User: The target is a glutaredoxin-like protein from Mortierellaceae: MSVLPRLTLFTKANCGLCTTAKEALTRVQAKVPFELDEIDIYATPENVNYQKYMFDVPVVEMNGRVAMMHRVDQSKLIEILQSEQFKDIPLGQHNHEASK

The starting design is a 94-residue minibinder: HLTRRSVERVFKQYLELENLVKEAERAGVSKDIIDYNEYRLESYKDFFKEFEAFLNGKASRSEAHYMNVLRNMKIAIAKDKEMLRREIIKALNQ

Predicted complex (target, then binder):
Amino acid sequence: MSVLPRLTLFTKANCGLCTTAKEALTRVQAKVPFELDEIDIYATPENVNYQKYMFDVPVVEMNGRVAMMHRVDQSKLIEILQSEQFKDIPLGQHNHEASK
Amino acid sequence: HLTRRSVERVFKQYLELENLVKEAERAGVSKDIIDYNEYRLESYKDFFKEFEAFLNGKASRSEAHYMNVLRNMKIAIAKDKEMLRREIIKALNQ
């Protein structure tokens, strides 16, 4: 079981930039695997913490931290994702993992 | 209540921020800061379209929702203006 990076896209309704960001994330996902959750900041009113991004959507979080907002820079996101995946693989190892 | 007068008051603050972004650009404030504020302006503009829809009887959400957004927007614009003024001063004193 490889732990994929988990990205969360915070959006709202009637948000053209949010649609563009979703499309950009989909394009990156075709190149570098990650899990994507999408949260409409108003669709879950019981979690008011989502509304902290009210004027910054779209916002992309990774590992609970803001990775980027407003627009998705695909090249930068790929760089970040490859760095995180590289950290999860010991240096110089390929099929070295003994059954643990 | 969400009223046209209350929306217009916050819209005036939005226009002041828009002008301040132009001033910051002329003062040589970094492009990253200009771009951030321009994206904030775009987000605010989208909400003003929603406020107009509500005032014209076409709305997808409650009055309480839009009142909450407007209240938070007033606070957010004031903070954006204050931060941008500081950046303008830094750029001019370089």

How does it sit on the target?

Expert: The structures and binding effects described here all come from prediction, not from laboratory measurement. Along the binder's second helix, Tyr36 and Tyr39 rest against target His70, while Arg40 and Glu50 form salt bridges with target Asp56 and Lys12, respectively. Target Phe55 is surrounded by binder Ser43, Tyr44 and Phe47, together with Val69, Asn72, Met73 and Ala76 from the third helix. Binder Arg61 and His65 touch target Tyr42. Each step alters the incumbent, meaning the best binder so far, and is judged against it.

User: Binder Tyr39 leans on target His70. Weaker or stronger: the binder with tyrosine 39 to glutamine?

Expert: Weaker, by prediction. Gln39 still touches target His70 and adds a hydrogen bond to it, so the contacts do not explain the decline.

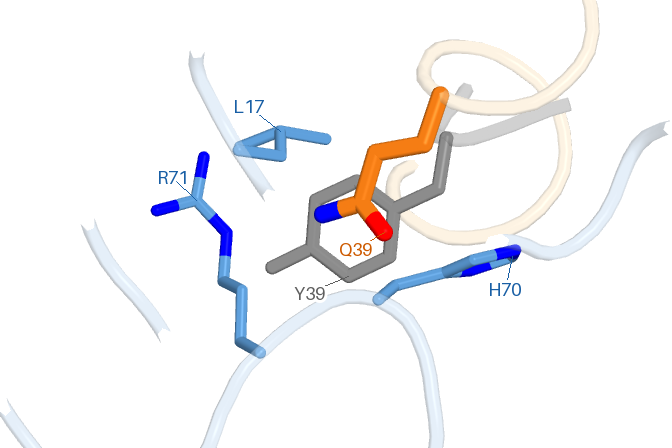
Tyrosine 39 to glutamine, with the old side chain gray, the new one orange, and target Leu17, His70 and Arg71 blue. Dashes in these pictures mark polar contacts in a single prediction; the description keeps to bonds found in a majority of the models.

User: If we change arginine 40 to glutamate, at the salt bridge with target Asp56, should we expect improvement?

Expert: No, expect a decline. Glu40 puts a negative charge beside target Asp56, probably turning attraction into repulsion. The bridge from binder Glu50 to target Lys12 also disappears.

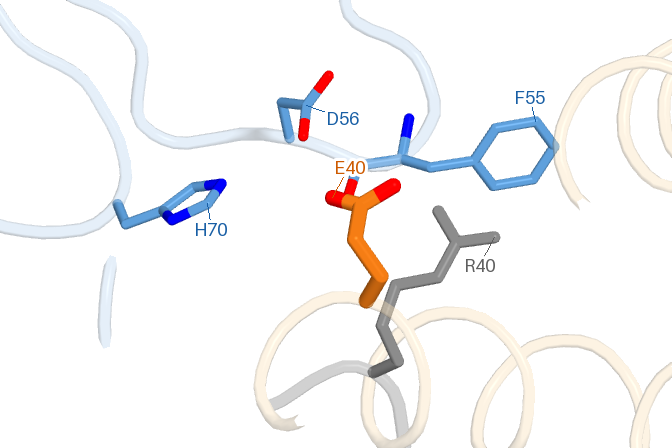
Arginine 40 to glutamate, beside target Phe55, Asp56 and His70.

User: Binder Glu50 pairs with target Lys12. Does glutamate 50 to lysine hurt binding?

Expert: Yes, predicted binding suffers badly. The binder can no longer be placed reliably, so its contacts are unknown. Repulsion between the two lysines is a plausible cause.

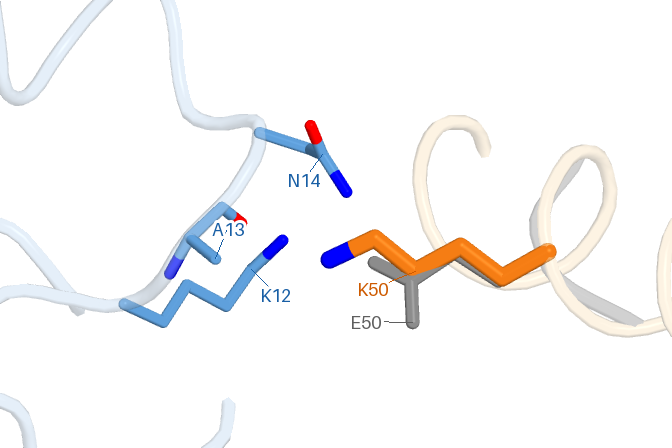
Glutamate 50 to lysine, overlaid on the earlier design's pose near target Lys12, Ala13 and Asn14.

User: Weaker or stronger: glutamate 50 to aspartate, facing the same target lysine?

Expert: Weaker in the prediction. Asp50 keeps the bridge to target Lys12 and hydrogen-bonds to target Asn14. Its shorter reach may make the pairing less favorable, though the contacts alone show no loss.

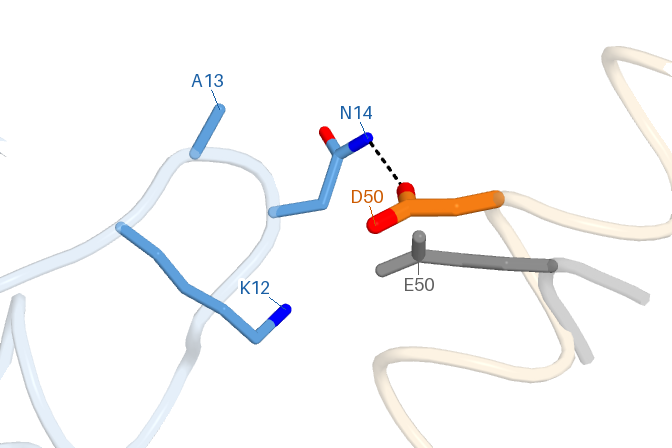
Glutamate 50 to aspartate, with target Lys12, Ala13 and Asn14.

User: Back beside target His70, should we expect tyrosine 39 to serine to improve the binder?

Expert: No, expect no meaningful change. Ser39 still touches target His70, and binder Glu42 now meets target Leu17, perhaps offsetting the lost ring. The incumbent stays.

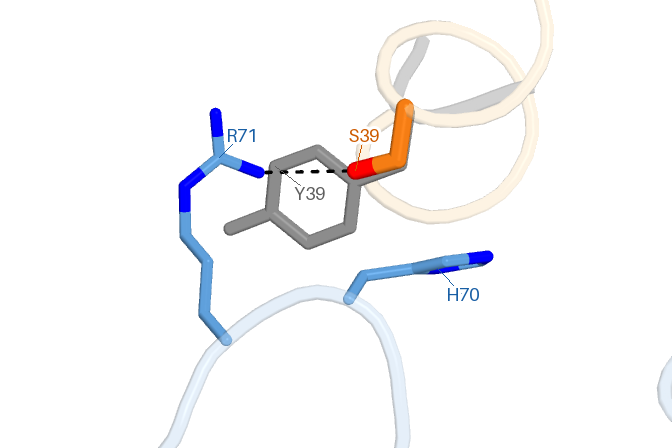
Tyrosine 39 to serine, near target His70 and Arg71.

User: Does glutamate 50 to glycine, at the bridge to target Lys12, hurt binding?

Expert: Yes, it is predicted to hurt. Gly50 makes no lasting contact with the target. Losing the charge pair probably matters, and glycine may also loosen the helix.

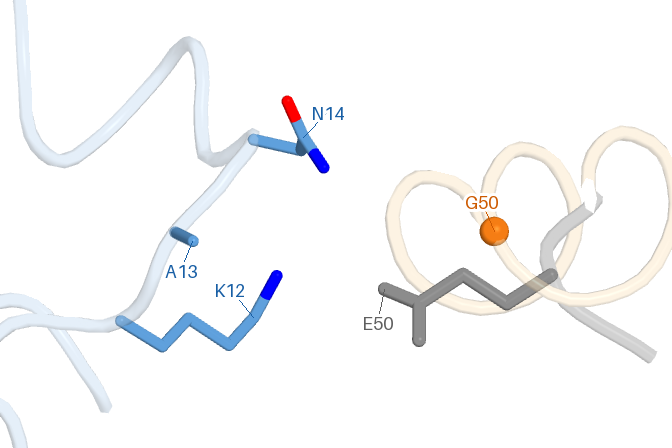
Glutamate 50 to glycine, opposite target Lys12, Ala13 and Asn14.

User: Binder His65 touches target Tyr42, and binder Asn72 touches target Met54 and Phe55. Weaker or stronger: histidine 65 to valine with asparagine 72 to leucine?

Expert: Neither, as modelled, so the pair is not kept. Both positions retain their partners, Leu72 also reaches target Gln51, and binder Glu50 hydrogen-bonds to target Tyr42. These sites may tolerate nonpolar side chains, or the two effects may cancel.

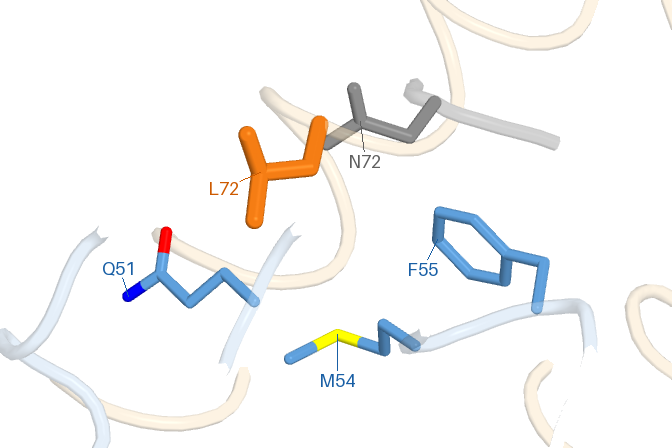
Asparagine 72 to leucine, with target Gln51, Met54 and Phe55.

User: If we introduce tyrosine 39 to tryptophan and glutamate 50 to arginine, at the contacts with target His70 and Lys12, should we expect improvement?

Expert: No, expect a steep decline. No dependable arrangement of the complex emerges. A positive charge facing target Lys12 echoes the lysine step, but tryptophan's share cannot be separated.

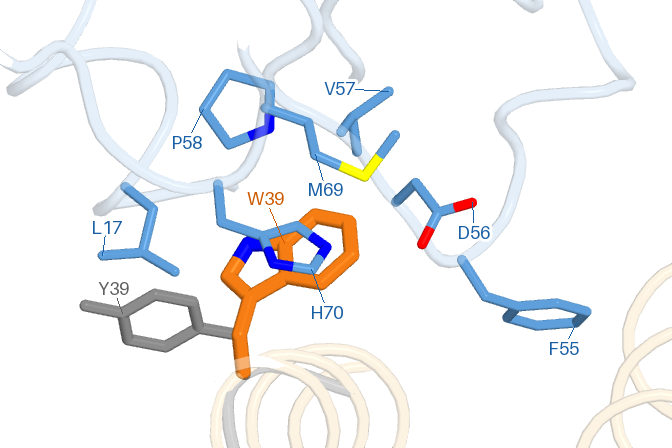
Tyrosine 39 to tryptophan, overlaid on the earlier design's pose near target Leu17, Phe55, Met69 and His70.

User: Does tyrosine 39 to glycine, again at the contact with target His70, hurt binding?

Expert: No, it is predicted to help, and this becomes the incumbent. Gly39 only grazes target Leu17 and His70, but binder Tyr36, Arg40 and Glu42 gain contacts with target Met69, His70 and Leu17, respectively. Binder Phe47 loses target Tyr42. Having no side chain here may let the helix settle closer, although size alone cannot explain why glutamine fares worse than tyrosine.

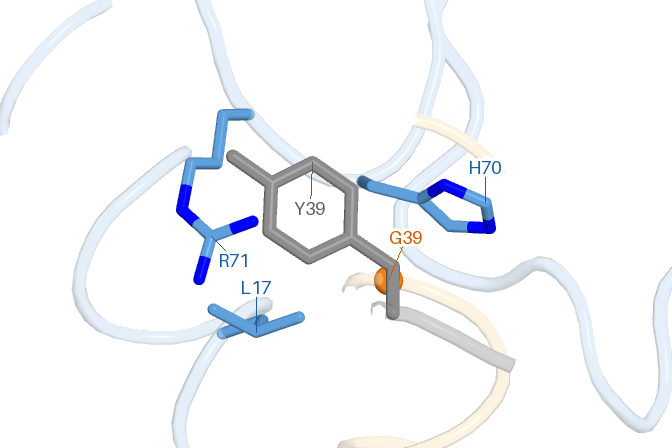
Tyrosine 39 to glycine, near target Leu17, His70 and Arg71.

User: Binder Phe47 now lies against target Lys12, Met54 and Phe55. Weaker or stronger: phenylalanine 47 to methionine?

Expert: Computed binding is weaker. Met47 merely brushes target Lys12 and Tyr42, suggesting that a flexible chain fills this space less well than a flat ring.

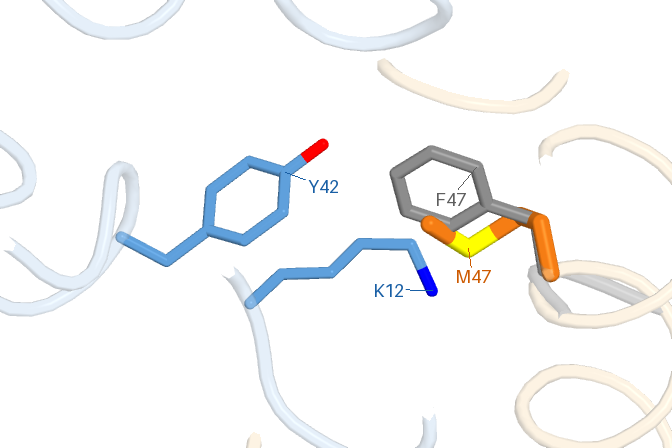
Phenylalanine 47 to methionine, with the old binder overlaid on the new pose near target Lys12 and Tyr42.

User: Binder Asp46 hydrogen-bonds to the backbone of target Gly16. Should we expect aspartate 46 to tryptophan to improve things?

Expert: No, expect a large decline. Trp46 contacts target Lys12 and Tyr42 and bonds to the backbone of target Ala13 and Asn14. However, binder Phe47 and Glu50 both lose target Lys12. The bulky ring probably displaces interactions worth more than those gained here and elsewhere.

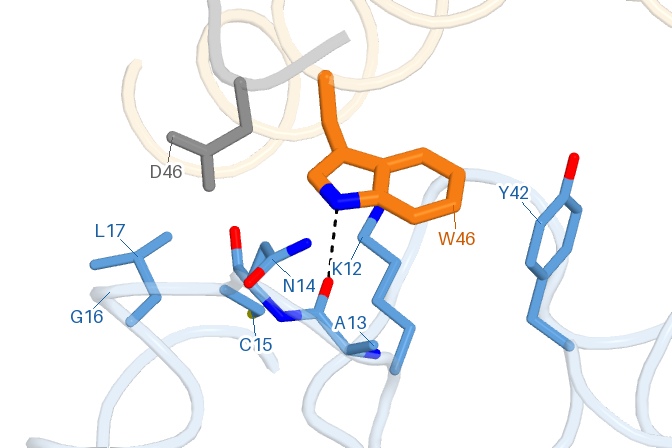
Aspartate 46 to tryptophan, among target Lys12, Ala13, Asn14, Gly16 and Tyr42.

User: Binder Arg40 bridges to target Asp56 and touches target His70. Does arginine 40 to leucine hurt?

Expert: Yes, it hurts predicted binding. Leu40 keeps the histidine contact but cannot form the salt bridge. Together with the glutamate result, this suggests that the positive charge matters.

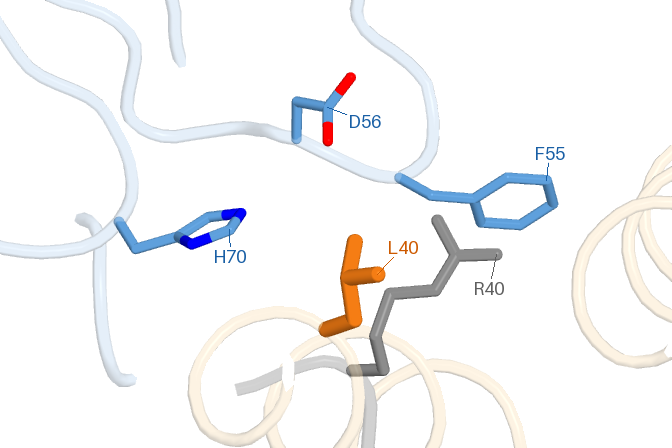
Arginine 40 to leucine, beside target Phe55, Asp56 and His70.

User: Binder Gly39 skims target Leu17 and His70, while binder Phe47 meets target Lys12, Met54 and Phe55. Weaker or stronger: glycine 39 to isoleucine with phenylalanine 47 to leucine?

Expert: Weaker, as modelled. Ile39 touches target His70, Leu47 retains only target Phe55, and binder Arg40 and Glu42 lose the contacts that came with glycine. Either replacement, or both, could be responsible.

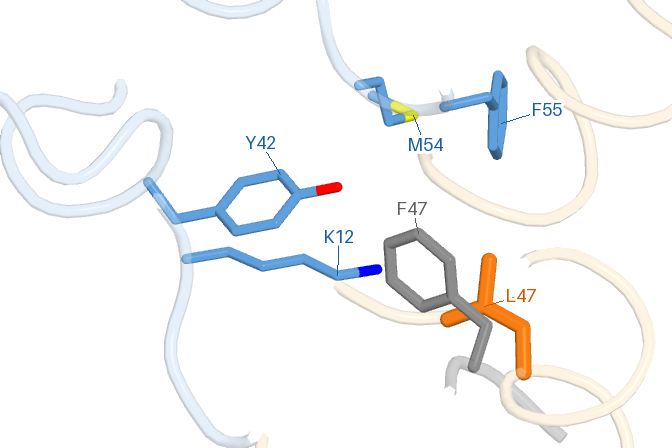
Phenylalanine 47 to leucine, with target Lys12, Tyr42, Met54 and Phe55.

User: Binder Glu50 currently bridges to target Lys12 and touches target Asn14. If we introduce glutamate 50 to asparagine, should we expect improvement?

Expert: No, expect a decline. Asn50 hydrogen-bonds to target Asn14, but the bridge is gone, and binder Phe47 loses its hold on target Lys12, Met54 and Phe55. A neutral amide seems a poor substitute for the charge.

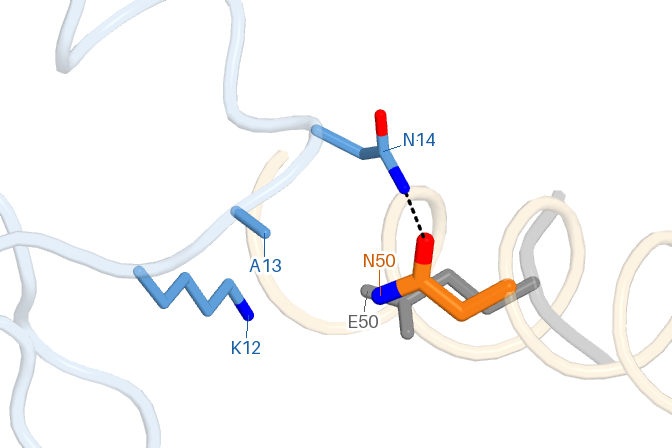
Glutamate 50 to asparagine, near target Lys12, Ala13 and Asn14.

User: Binder Tyr36 touches target Met69 and His70 and hydrogen-bonds to target Asp56 and, through its backbone, His70. Binder Phe47 still meets target Lys12, Met54 and Phe55. Does tyrosine 36 to asparagine with phenylalanine 47 to tyrosine hurt?

Expert: No, the pair helps predicted binding, and both join Gly39 in the incumbent. Asn36 keeps the backbone bond and adds another hydrogen bond to target His70, giving up the other contacts. Tyr47 keeps the ring's partners, reaches target Tyr42, and hydrogen-bonds to it and to the backbone of target Met54. Its hydroxyl may anchor the ring, but neither replacement can be credited alone.

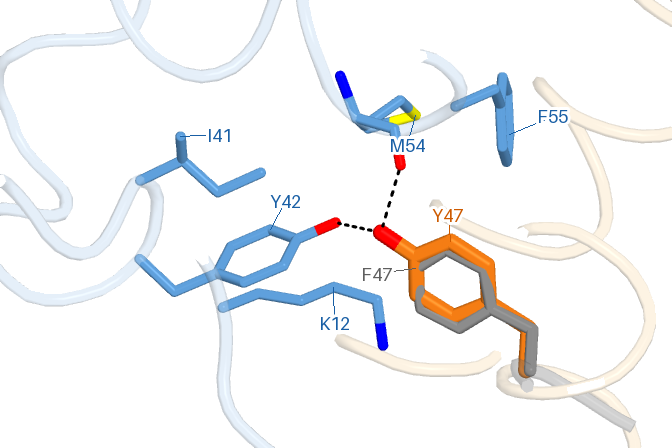
Phenylalanine 47 to tyrosine, among target Lys12, Ile41, Tyr42, Met54 and Phe55.

User: Binder Arg61, in a loop, rests on target Tyr42, and binder Met73 on target Phe55. Weaker or stronger: arginine 61 to valine with methionine 73 to valine?

Expert: Weaker, by prediction. Val61 has no stable target partner. Val73 still touches target Phe55, but binder Val69 no longer does. Shorter reach at either site may be the cause.

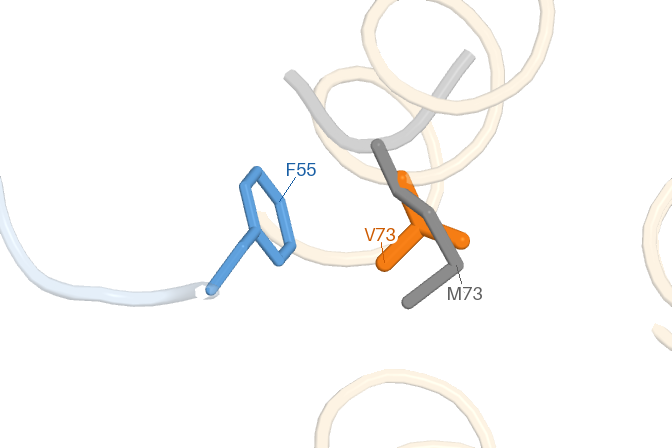
Methionine 73 to valine, beside target Phe55.

User: Binder Ser43 sits against target Phe55. If we introduce serine 43 to asparagine, should we expect improvement?

Expert: Yes, improvement is expected, and the incumbent takes this replacement. Asn43 nestles against target Phe55, Asp56 and Val57 and hydrogen-bonds to their backbone, although binder Asn36 loses its bonds to target His70. The longer side chain, whose amide both donates and accepts hydrogen bonds, probably suits this loop's exposed backbone.

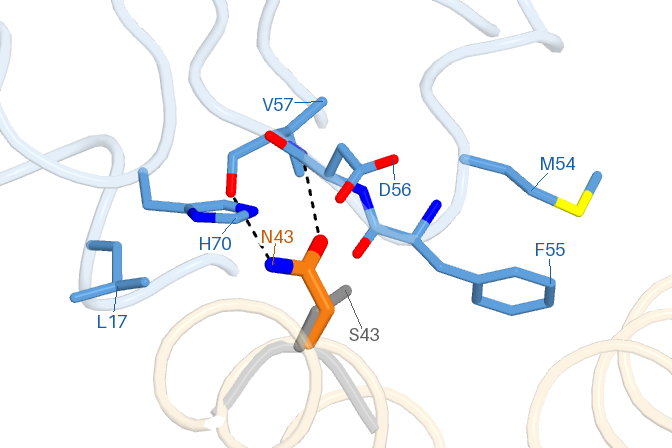
Serine 43 to asparagine, with target residues including Phe55, Asp56 and Val57.

User: Binder Asn68, on the third helix, has only a glancing contact with target Met54. Does asparagine 68 to leucine hurt?

Expert: No, predicted binding is essentially unchanged, and the incumbent stands. Leu68 makes no consistent target contact, so this position probably contributes little.

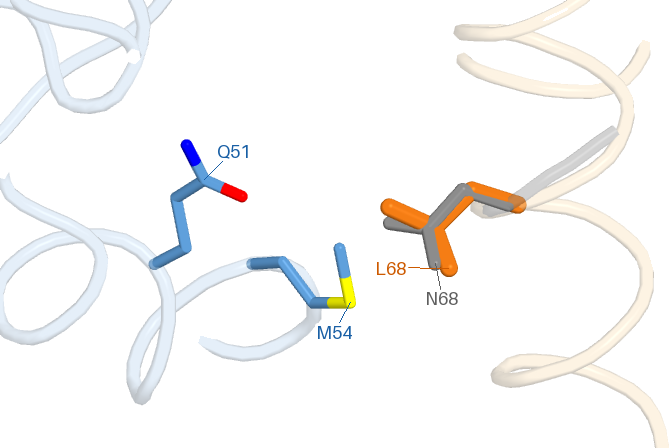
Asparagine 68 to leucine, near target Gln51 and Met54.

User: Which design ranks best overall?

Expert: The one combining tyrosine 36 to asparagine, tyrosine 39 to glycine, serine 43 to asparagine and phenylalanine 47 to tyrosine. It is predicted to bind far better than the start, with a confidently modelled interface.

Its sequence is: HLTRRSVERVFKQYLELENLVKEAERAGVSKDIIDNNEGRLENYKDYFKEFEAFLNGKASRSEAHYMNVLRNMKIAIAKDKEMLRREIIKALNQ

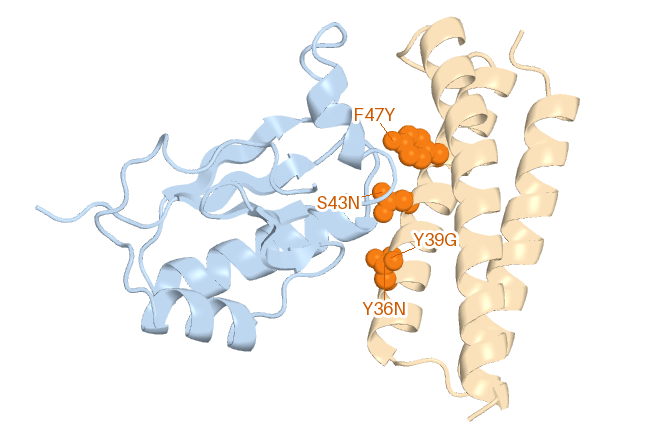
The whole final complex, with the target pale blue, the binder pale orange, and side chains that differ from the start as orange spheres.

User: What does this target want from a binder?

Expert: The predictions favor a helix with matching charges: arginine at binder position 40 for target Asp56, and glutamate at 50 for target Lys12, where even aspartate falls short. Along that helix they favor glycine at 39, asparagine at 43 to bond with the target's loop backbone, and aspartate over tryptophan at 46. Position 47 appears to need an aromatic ring, with tyrosine ranking best, though only assessed alongside asparagine at 36.

Binder Tyr44, Val69, Asn72, Met73 and Ala76 complete the enclosure of target Phe55, while binder Arg61 and His65 cover target Tyr42. Binder positions 65, 68 and 72 seem more tolerant of change.

The predictions disfavor removing or reversing the charge at 40 or 50, replacing the ring at 47, and shortening 61 and 73 together. The largest predicted losses accompany a positive charge at 50 or a bulky ring at 46, both close to target Lys12.